The target was an unannotated bacterial protein, possibly one domain of a longer chain. Its site combined helices bearing hydrophobic and charged side chains with neighboring loops.

Target sequence: MDPIPGDCGDEYRKPPYLTASGDTSHHYEELPAVYEVTTRGNRSYIDSGTSWETLAGYSRAFRIGDRILVSGTTATHGDLLVGADDPIAQTQFVIDKIEASIESLGGKLSDVVRSRIYCNDLKYWEPIARVHGERFADIRPANTMVKAKLIGDGYMVEIEVEAVIS

Starting binder, an 84-residue minibinder: MESPRERFERALERFEEAAERARGATKEGRWEEKENLRDAYRALWRAYYELAAEGLLTPEDKRRIREAYESYMEALEILAALRR

The two are predicted to dock like this:
């Protein structure tokens, strides 16, 4: 994991990637990563263990009541970009990360009602759309797909979703 | 202890078997074969991610996963056609 810009002193300590609070429901293969759930009242959220979440004040995913919101997700795993130069592999991994995030909060991919796809270059739109189509074929969420310049080198796709648990 | 390479090769073999079964499925068996195919495909991708995380992916692995993607999409079309 790359350090945060060095304005907090000469050293940056990576937050622990941790399941210290015990069991999680998603230990399979450790990819996508399993995340610690924090609960405060009727709100639950997960962090991916990066310092950016604390610094910028956001969660990997967030649940309130029956609603789950998953932050914009790229094909990153720590310092690694899964699927470099491969929009199919990136989209597969992005959706797997989203699914794992939802499952950590007690939902399922089939609970997704809204997806937004941010595509870095329109020449990749069709392979990205096809992977999304296969993964959501029986779910059919409301969808938006647009071109956007993504924050980070090599990211071809970013997806955010909203889910409603039934 | 199975290495990441061994897990990927096993997952690919299982996927190829599931795809072959799906291409030969009967109308009555299509739901089960679709579920088996989907499970094997997802396991294959998880094993692929593991190779990526260990820095072990090769150009051949990238070609093989692309071929698996194409085979998977074809098998799904065949299974869907059996509904008719």
């Amino acid at each position: 994991m790359d350090p945060i810009p060095g304005d907090c002193g000469d050293e940056y300590r990576k937050p622990p990637y941790l399941t210290a609070s015990g069991d999680t429901s998603h230990h399979y293969e450790e990819l996508p990563a399993v995340y610690e759930v924090t609960t405060r009242g009727n709100r639950s959220y997960i962090d991916s263990g990066t310092s950016w979440e604390t610094l910028a004040g956001y969660s990997r995913a967030f649940r309130i009541g029956d609603r789950i919101l998953v932050s914009g997700t790229t094909a990153t795993h720590g310092d690694l970009l899964v699927g470099a130069d491969d929009p199919i592999a990136q989209t597969q991994f992005v959706i797997d990360k989203i699914e794992a995030s939802i499952e950590s909060l007690g939902g399922k991919l089939s609970d997704v009602v809204r997806s937004r796809i941010y595509c870095n270059d329109l020449k990749y739109w069709e392979p990205i759309a096809r992977v999304h189509g296969e993964r959501f074929a029986d779910i059919r969420p409301a969808n938006t797909m647009v071109k956007a310049k993504l924050i980070g080198d090599g990211y071809m796709v970013e997806i955010e979703v909203e889910a409603v648990i039934s | 202890m199975e290495s990441p390479r061994e897990r990927f090769e096993r997952a690919l073999e299982r996927f190829e078997e599931a795809a072959e079964r799906a291409r030969g499925a009967t109308k009555e068996g299509r739901w089960e074969e679709k579920e088996n195919l989907r499970d094997a495909y997802r396991a294959l991708w998880r094993a692929y991610y593991e190779l990526a995380a260990e820095g072990l992916l090769t150009p051949e692995d990238k070609r093989r996963i692309r071929e698996a993607y194409e085979s998977y999409m074809e098998a799904l079309e065949i299974l869907a056609a059996l509904r008719r």

All structures and effects on binding here were computed, so they are plausible guesses rather than measurements.

The binder's second helix lay against target Ile88, Gln92, Phe93 and Asp96, and its third against target Ile88 and Glu134. Every replacement was made in the binder and judged against the parent sequence, the best design up to that point.

## Design 1: R46H and A52I

On helix 2, Arg46 barely reached target Leu31, and Ala52 grazed target Leu80. The pair was predicted to improve binding and was carried forward. His46 hydrogen-bonded to the Leu31 backbone, and Ile52 packed against Leu80 and Val82. Binder Arg38 also gained a salt bridge to target Asp138, although helix 3 lost some contact with target Glu134. Either replacement could have been responsible.

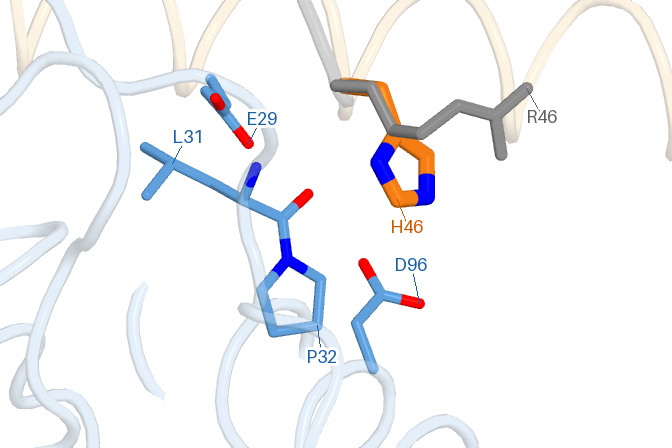
R46H near target Leu31 and Asp96, with the old side chain gray, the new one orange and target residues blue. Throughout, dashed lines are the polar contacts of just the one model drawn; some don't hold up in repeat predictions, and the text doesn't count them.

## Design 2: A53M and Y72R

Ala53 on helix 2 brushed target Leu31 and Leu80, while Tyr72 on helix 3 hardly touched target Glu134. This design was far inferior by the score. Met53 reached target Leu31, His77, Leu80 and Phe93, and Arg72 formed a salt bridge with Glu134. However, binder Tyr41, Ile52 and Arg66 lost contacts, perhaps outweighing those gains.

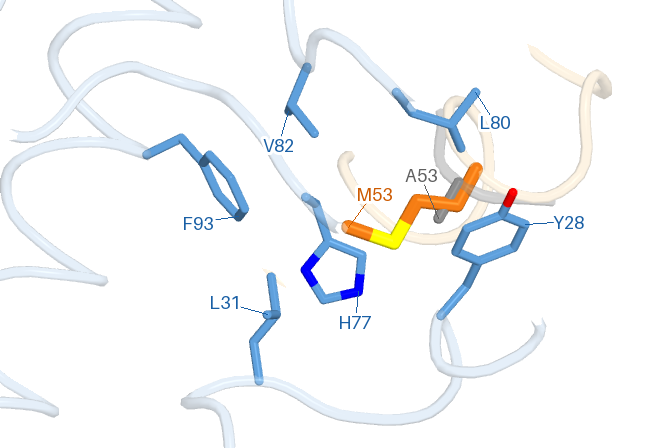
A53M among target Leu31, His77, Leu80 and Phe93.

## Design 3: R42Y and Y69L

Arg42 on helix 2 bonded to target Gln92 and Asp96 and lay against the like-charged target Arg135. Tyr69 on helix 3 rested on target Ile88. Replacing both was computed to be highly unfavorable. No reliable complex emerged, leaving the cause unresolved.

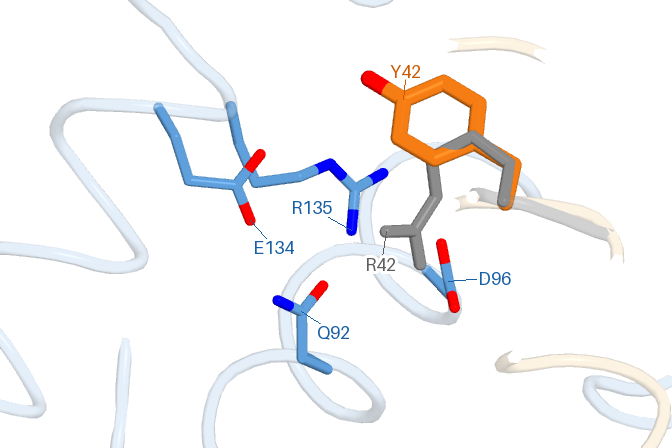
R42Y overlaid on the parent's pose, near target Gln92, Asp96 and Arg135.

## Design 4: K34R and Y72F

Lys34 on helix 2 formed a salt bridge with target Asp138, and Tyr72 skimmed target Glu134. This design outperformed the parent sequence in silico and took its place. In a shifted pose, Arg34 kept the bridge and Phe72 packed against Glu134. Binder Arg38 gained bonds to Glu134, while binder Arg42 released target Asp96. Closer engagement of the Glu134 region probably helped, though neither replacement was tested alone.

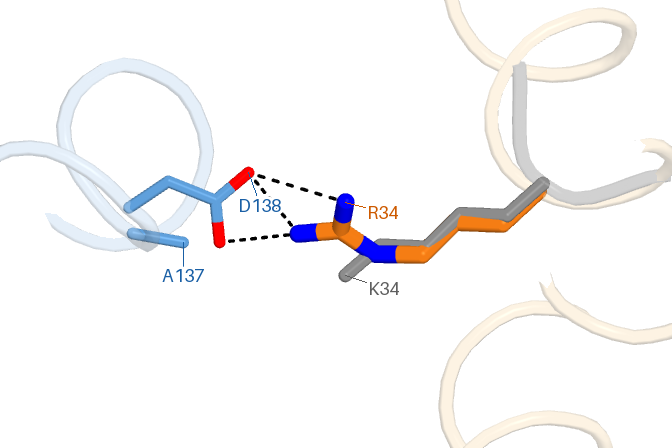
K34R beside target Ala137 and Asp138, with the old binder overlaid on the new pose.

## Design 5: Y41Q and Y49R

On helix 2, Tyr41 hydrogen-bonded to target Gln92. Tyr49 packed against target Leu31, Val82, Phe93 and Asp96, and hydrogen-bonded to Asp96 and the backbone of Gln92 and Phe93. The replacements were predicted to impair binding severely, and the binder could not be placed reliably. Losing the well-connected Tyr49 seemed the likelier cause.

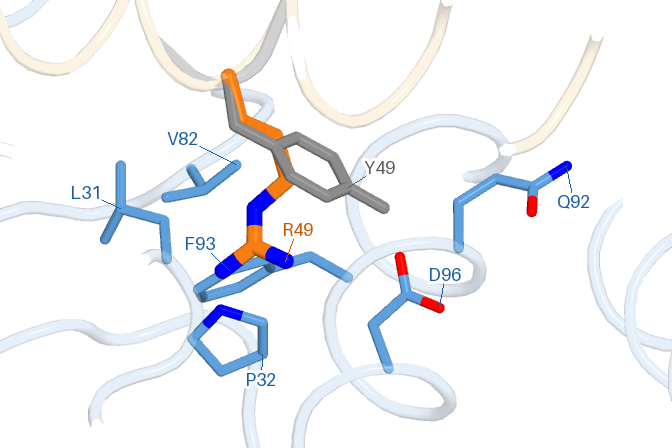
Y49R overlaid on the parent's pose, near target Val82, Phe93 and Asp96.

## Design 6: A53R

Ala53 now rested against target Tyr28. Arginine here was predicted to diminish binding sharply. It reached the target's Glu29 backbone and Leu31, but binder Arg38 lost its bridge to target Asp138, and binder Tyr41 its bond to target Gln92. A long, charged side chain apparently suited this largely hydrophobic corner poorly.

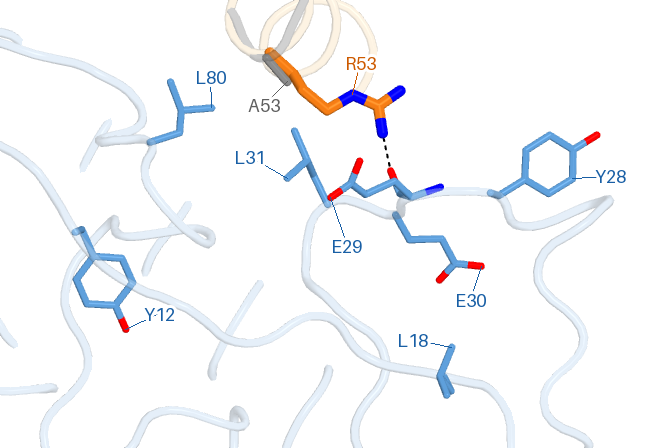
A53R near target Tyr28, Glu29 and Leu31.

## Design 7: R38V

Arg38 on helix 2 formed salt bridges with target Glu134 and Asp138 and hydrogen-bonded to the Glu134 backbone. The replacement was computed to be unfavorable. Val38 made no lasting contact and the pose moved. Valine presumably lacked the reach and charge this acidic patch favored.

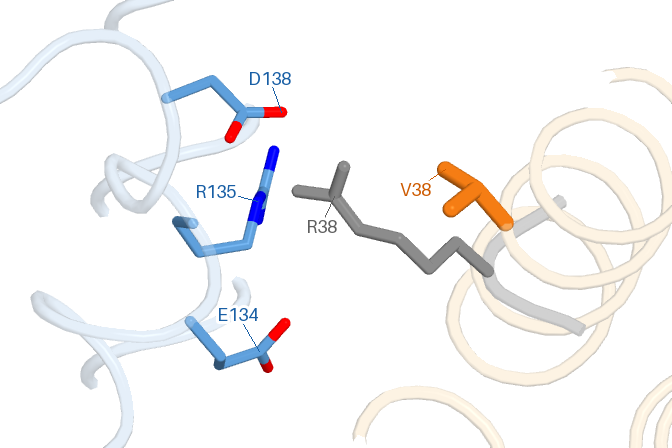
R38V opposite target Glu134 and Asp138.

## Design 8: R42H and E54W

Arg42 paired with target Glu99 while lying near target Arg135, and Glu54 on helix 2 grazed target His26. Predicted binding was essentially unchanged, so the parent sequence stayed. The pose shifted, His42 hydrogen-bonded to target Asp96, and Trp54 packed against target Pro16 and Tyr28. These gains may merely have offset the lost salt bridge.

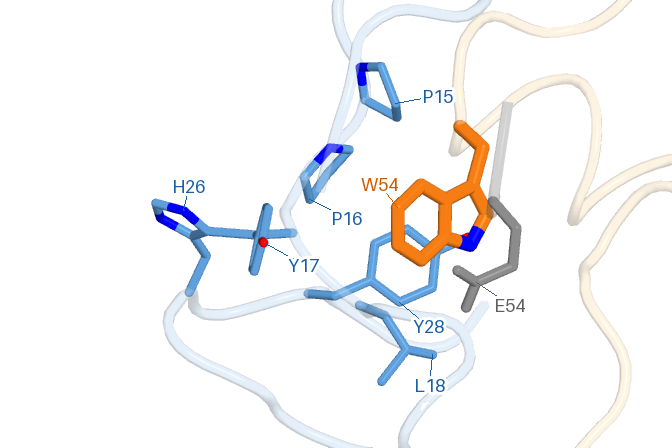
E54W near target Pro16, His26 and Tyr28.

## Design 9: Y49S

Tyr49 lay against target Val82 and Phe93 and bonded to target Asp96. With serine there, the design underperformed badly in silico and had no dependable pose. Serine retained a hydroxyl, but probably could neither fill the space nor reach the same partners.

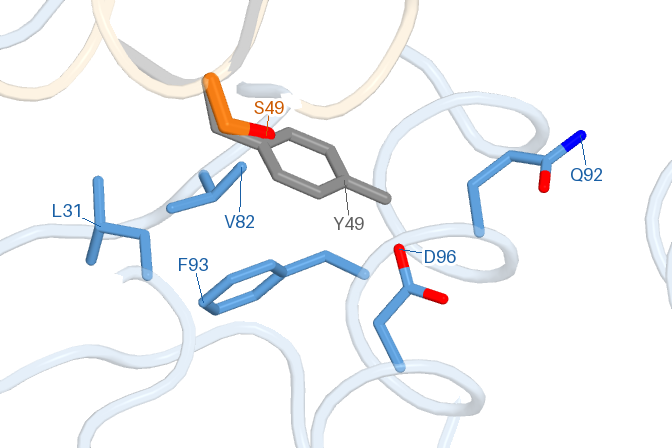
Y49S overlaid on the parent's pose, near target Val82, Phe93 and Asp96.

## Design 10: R34H and Y49V

Arg34 paired with target Asp138, and Tyr49 held its contacts around target Phe93. The combination was predicted to impair binding greatly. In the altered pose, His34 had no stable partner and Val49 retained only target Leu31. Both losses may have mattered, with hydrophobicity alone seemingly unable to stand in for tyrosine.

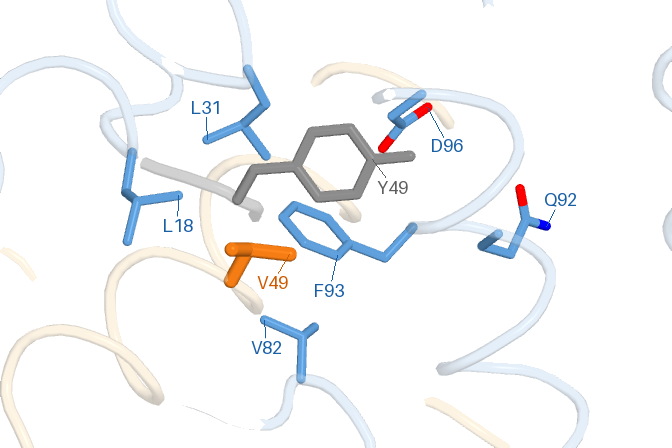
Y49V near target Leu31, Phe93 and Asp96.

## Design 11: I52E and F72L

Ile52 packed against target Leu80, and Phe72 against target Glu134. By the score, this design was far inferior, and its placement was uncertain. A carboxylate beside a hydrophobic loop was a plausible liability, but losing the ring at position 72 may also have contributed.

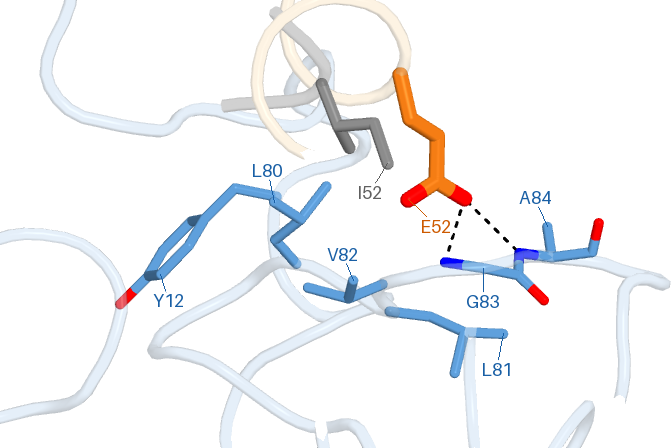
I52E near target Leu80 and Val82.

## Design 12: I52A

This replacement returned Ile52, which touched target Leu80, to the starting alanine. It was computed to be about neutral and was not kept. Ala52 barely reached Leu80, suggesting that isoleucine's packing added little in this parent sequence.

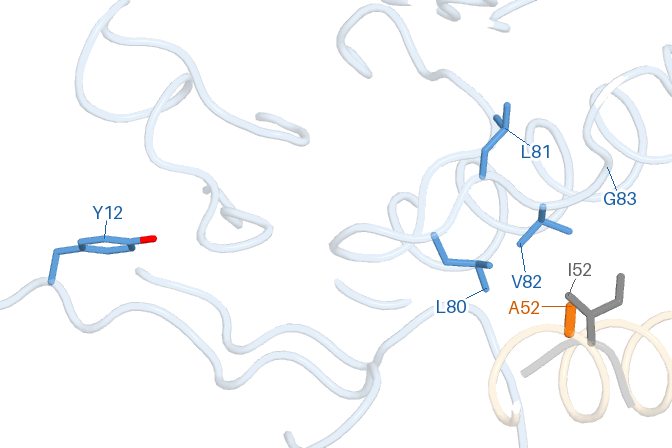
I52A beside target Leu80 and Val82.

## Design 13: R38D and I52V

Arg38 bridged target Glu134 and Asp138, while Ile52 leaned on target Leu80. Together the replacements were predicted to diminish binding substantially. The pose shifted and Asp38 found no steady partner, whereas Val52 packed against target Leu80 and Val82. Since even alanine had been tolerated at position 52, a negative charge facing the acidic patch was the likelier problem.

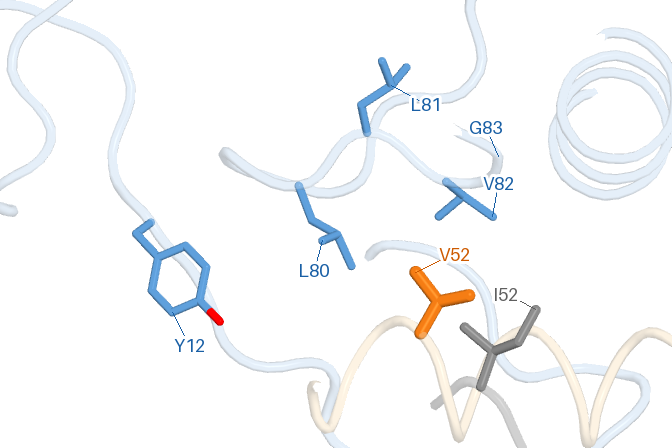
I52V beside target Leu80 and Val82.

## Design 14: Y69R and L76N

On helix 3, Tyr69 contacted target Ile88, and Leu76 contacted target Glu134. This design strongly underperformed in silico, yielding no trustworthy arrangement. Both replacements traded packing surface for polar groups, which may have loosened the helix's hold.

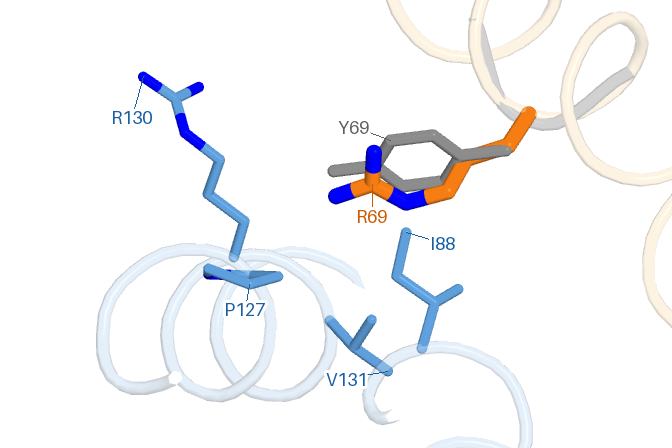
Y69R overlaid on the parent's pose, near target Ile88, Arg130 and Val131.

## Design 15: R7A and E54M

Arg7 on helix 1 only brushed target His27, as Glu54 did target His26. The design was comparable by the score, and the parent sequence remained. Ala7 made no persistent contact, and Met54 met target Tyr28 in a shifted pose. Both positions appeared peripheral.

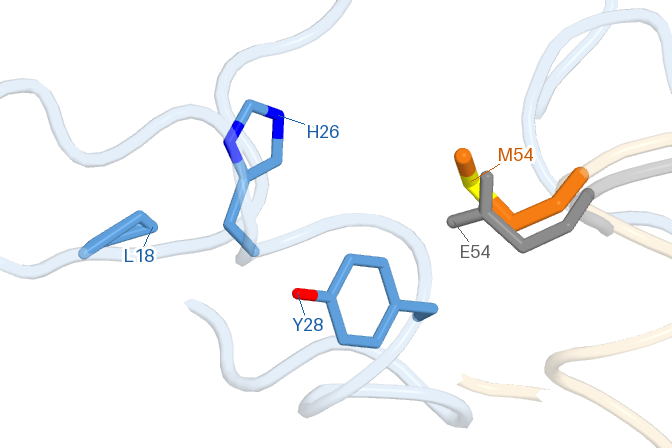
E54M near target His26 and Tyr28.

## Design 16: Y49R

Tyr49, with its packing on target Phe93 and bond to target Asp96, was changed to arginine, this time alone. That was computed to be very unfavorable, with no credible pose. Arginine could in principle pair with Asp96, but apparently could not replace the ring and its hydroxyl.

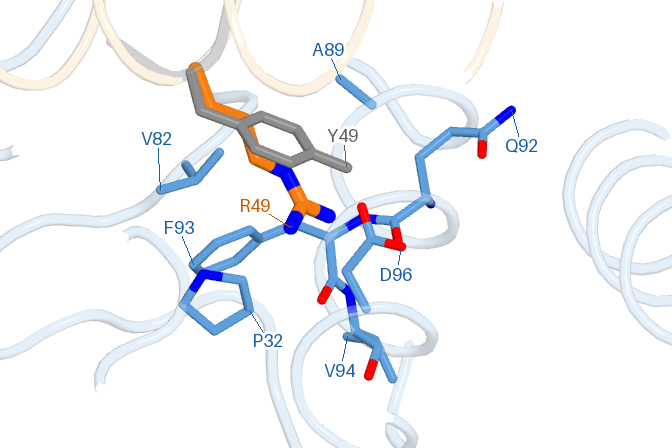
Y49R overlaid on the parent's pose, near target Gln92, Phe93 and Asp96.

## Design 17: Y49R and E54D

Tyr49 sat against target Phe93 and Asp96, and Glu54 scarcely met target His26. This pair was predicted to impair binding severely and left the pose undefined. Y49R alone had done the same, so Asp54 evidently offered no rescue.

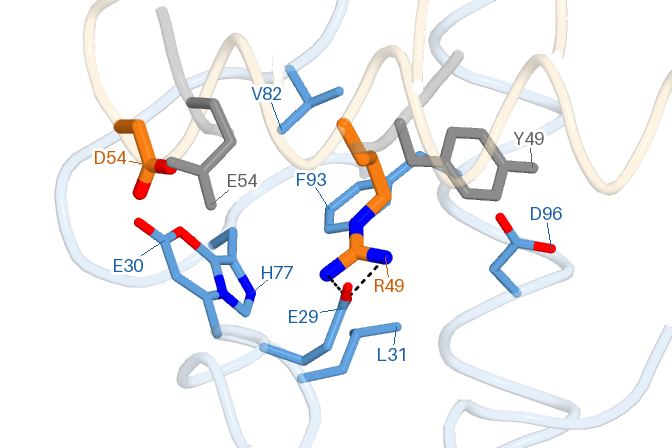
Y49R and E54D, with target Leu31, Phe93 and Asp96 drawn.

## Design 18: A53F

Ala53 packed against target Tyr28. Phenylalanine was predicted to boost binding and was kept. The pose adjusted, and Phe53 settled against target His77 and Phe93, although binder Ile52 left target Leu80. A rigid aromatic ring probably fitted these neighbors better than arginine. Methionine had reached them too, but its accompanying Y72R obscured that comparison.

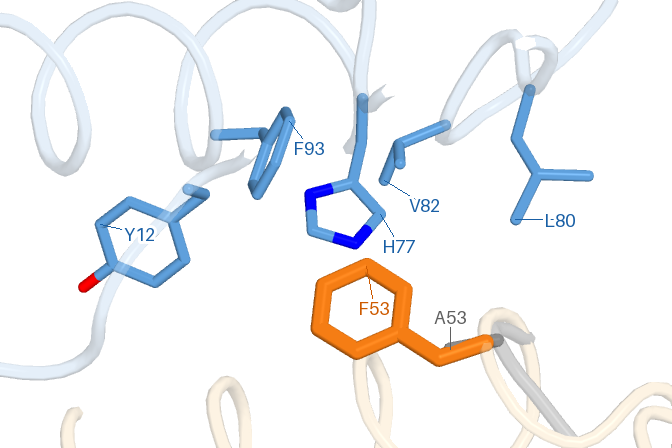
A53F beside target His77 and Phe93, with the old binder overlaid on the new pose.

## What the target favored

Design 18 was the best overall, far superior to the start by the score, with a confidently modelled interface. It carried K34R, R46H, A52I, Y72F and A53F.

Final binder sequence: MESPRERFERALERFEEAAERARGATKEGRWEERENLRDAYRALWHAYYELIFEGLLTPEDKRRIREAYESFMEALEILAALRR

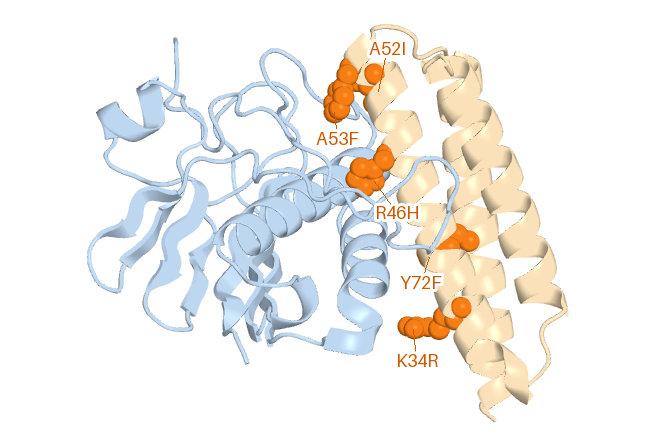
The final complex, with the target pale blue, the binder pale orange and side chains differing from the start as orange spheres.

The predictions favored tyrosine at binder position 49, packing around target Phe93 while hydrogen-bonding to target Asp96 and the nearby backbone. They also favored phenylalanine at 53, against target His77 and Phe93, and positive side chains at 34 and especially 38, facing target Asp138 and Glu134.

The final model also placed binder Trp45, Arg66 and Tyr69 on target Ile88, and binder Phe72 and Met73 on target Glu134. Binder Tyr41, Arg42 and His46 made polar contacts with target Gln92, Asp96 and Tyr12, respectively. None of these was tested in isolation.

Position 52 tolerated alanine, and positions 7 and 54 seemed permissive. The predictions argued against replacing Tyr49, removing or reversing the charge at 38, and putting arginine at 53. Less certainly, they disfavored glutamate at 52 and polar replacements on the packing face of helix 3.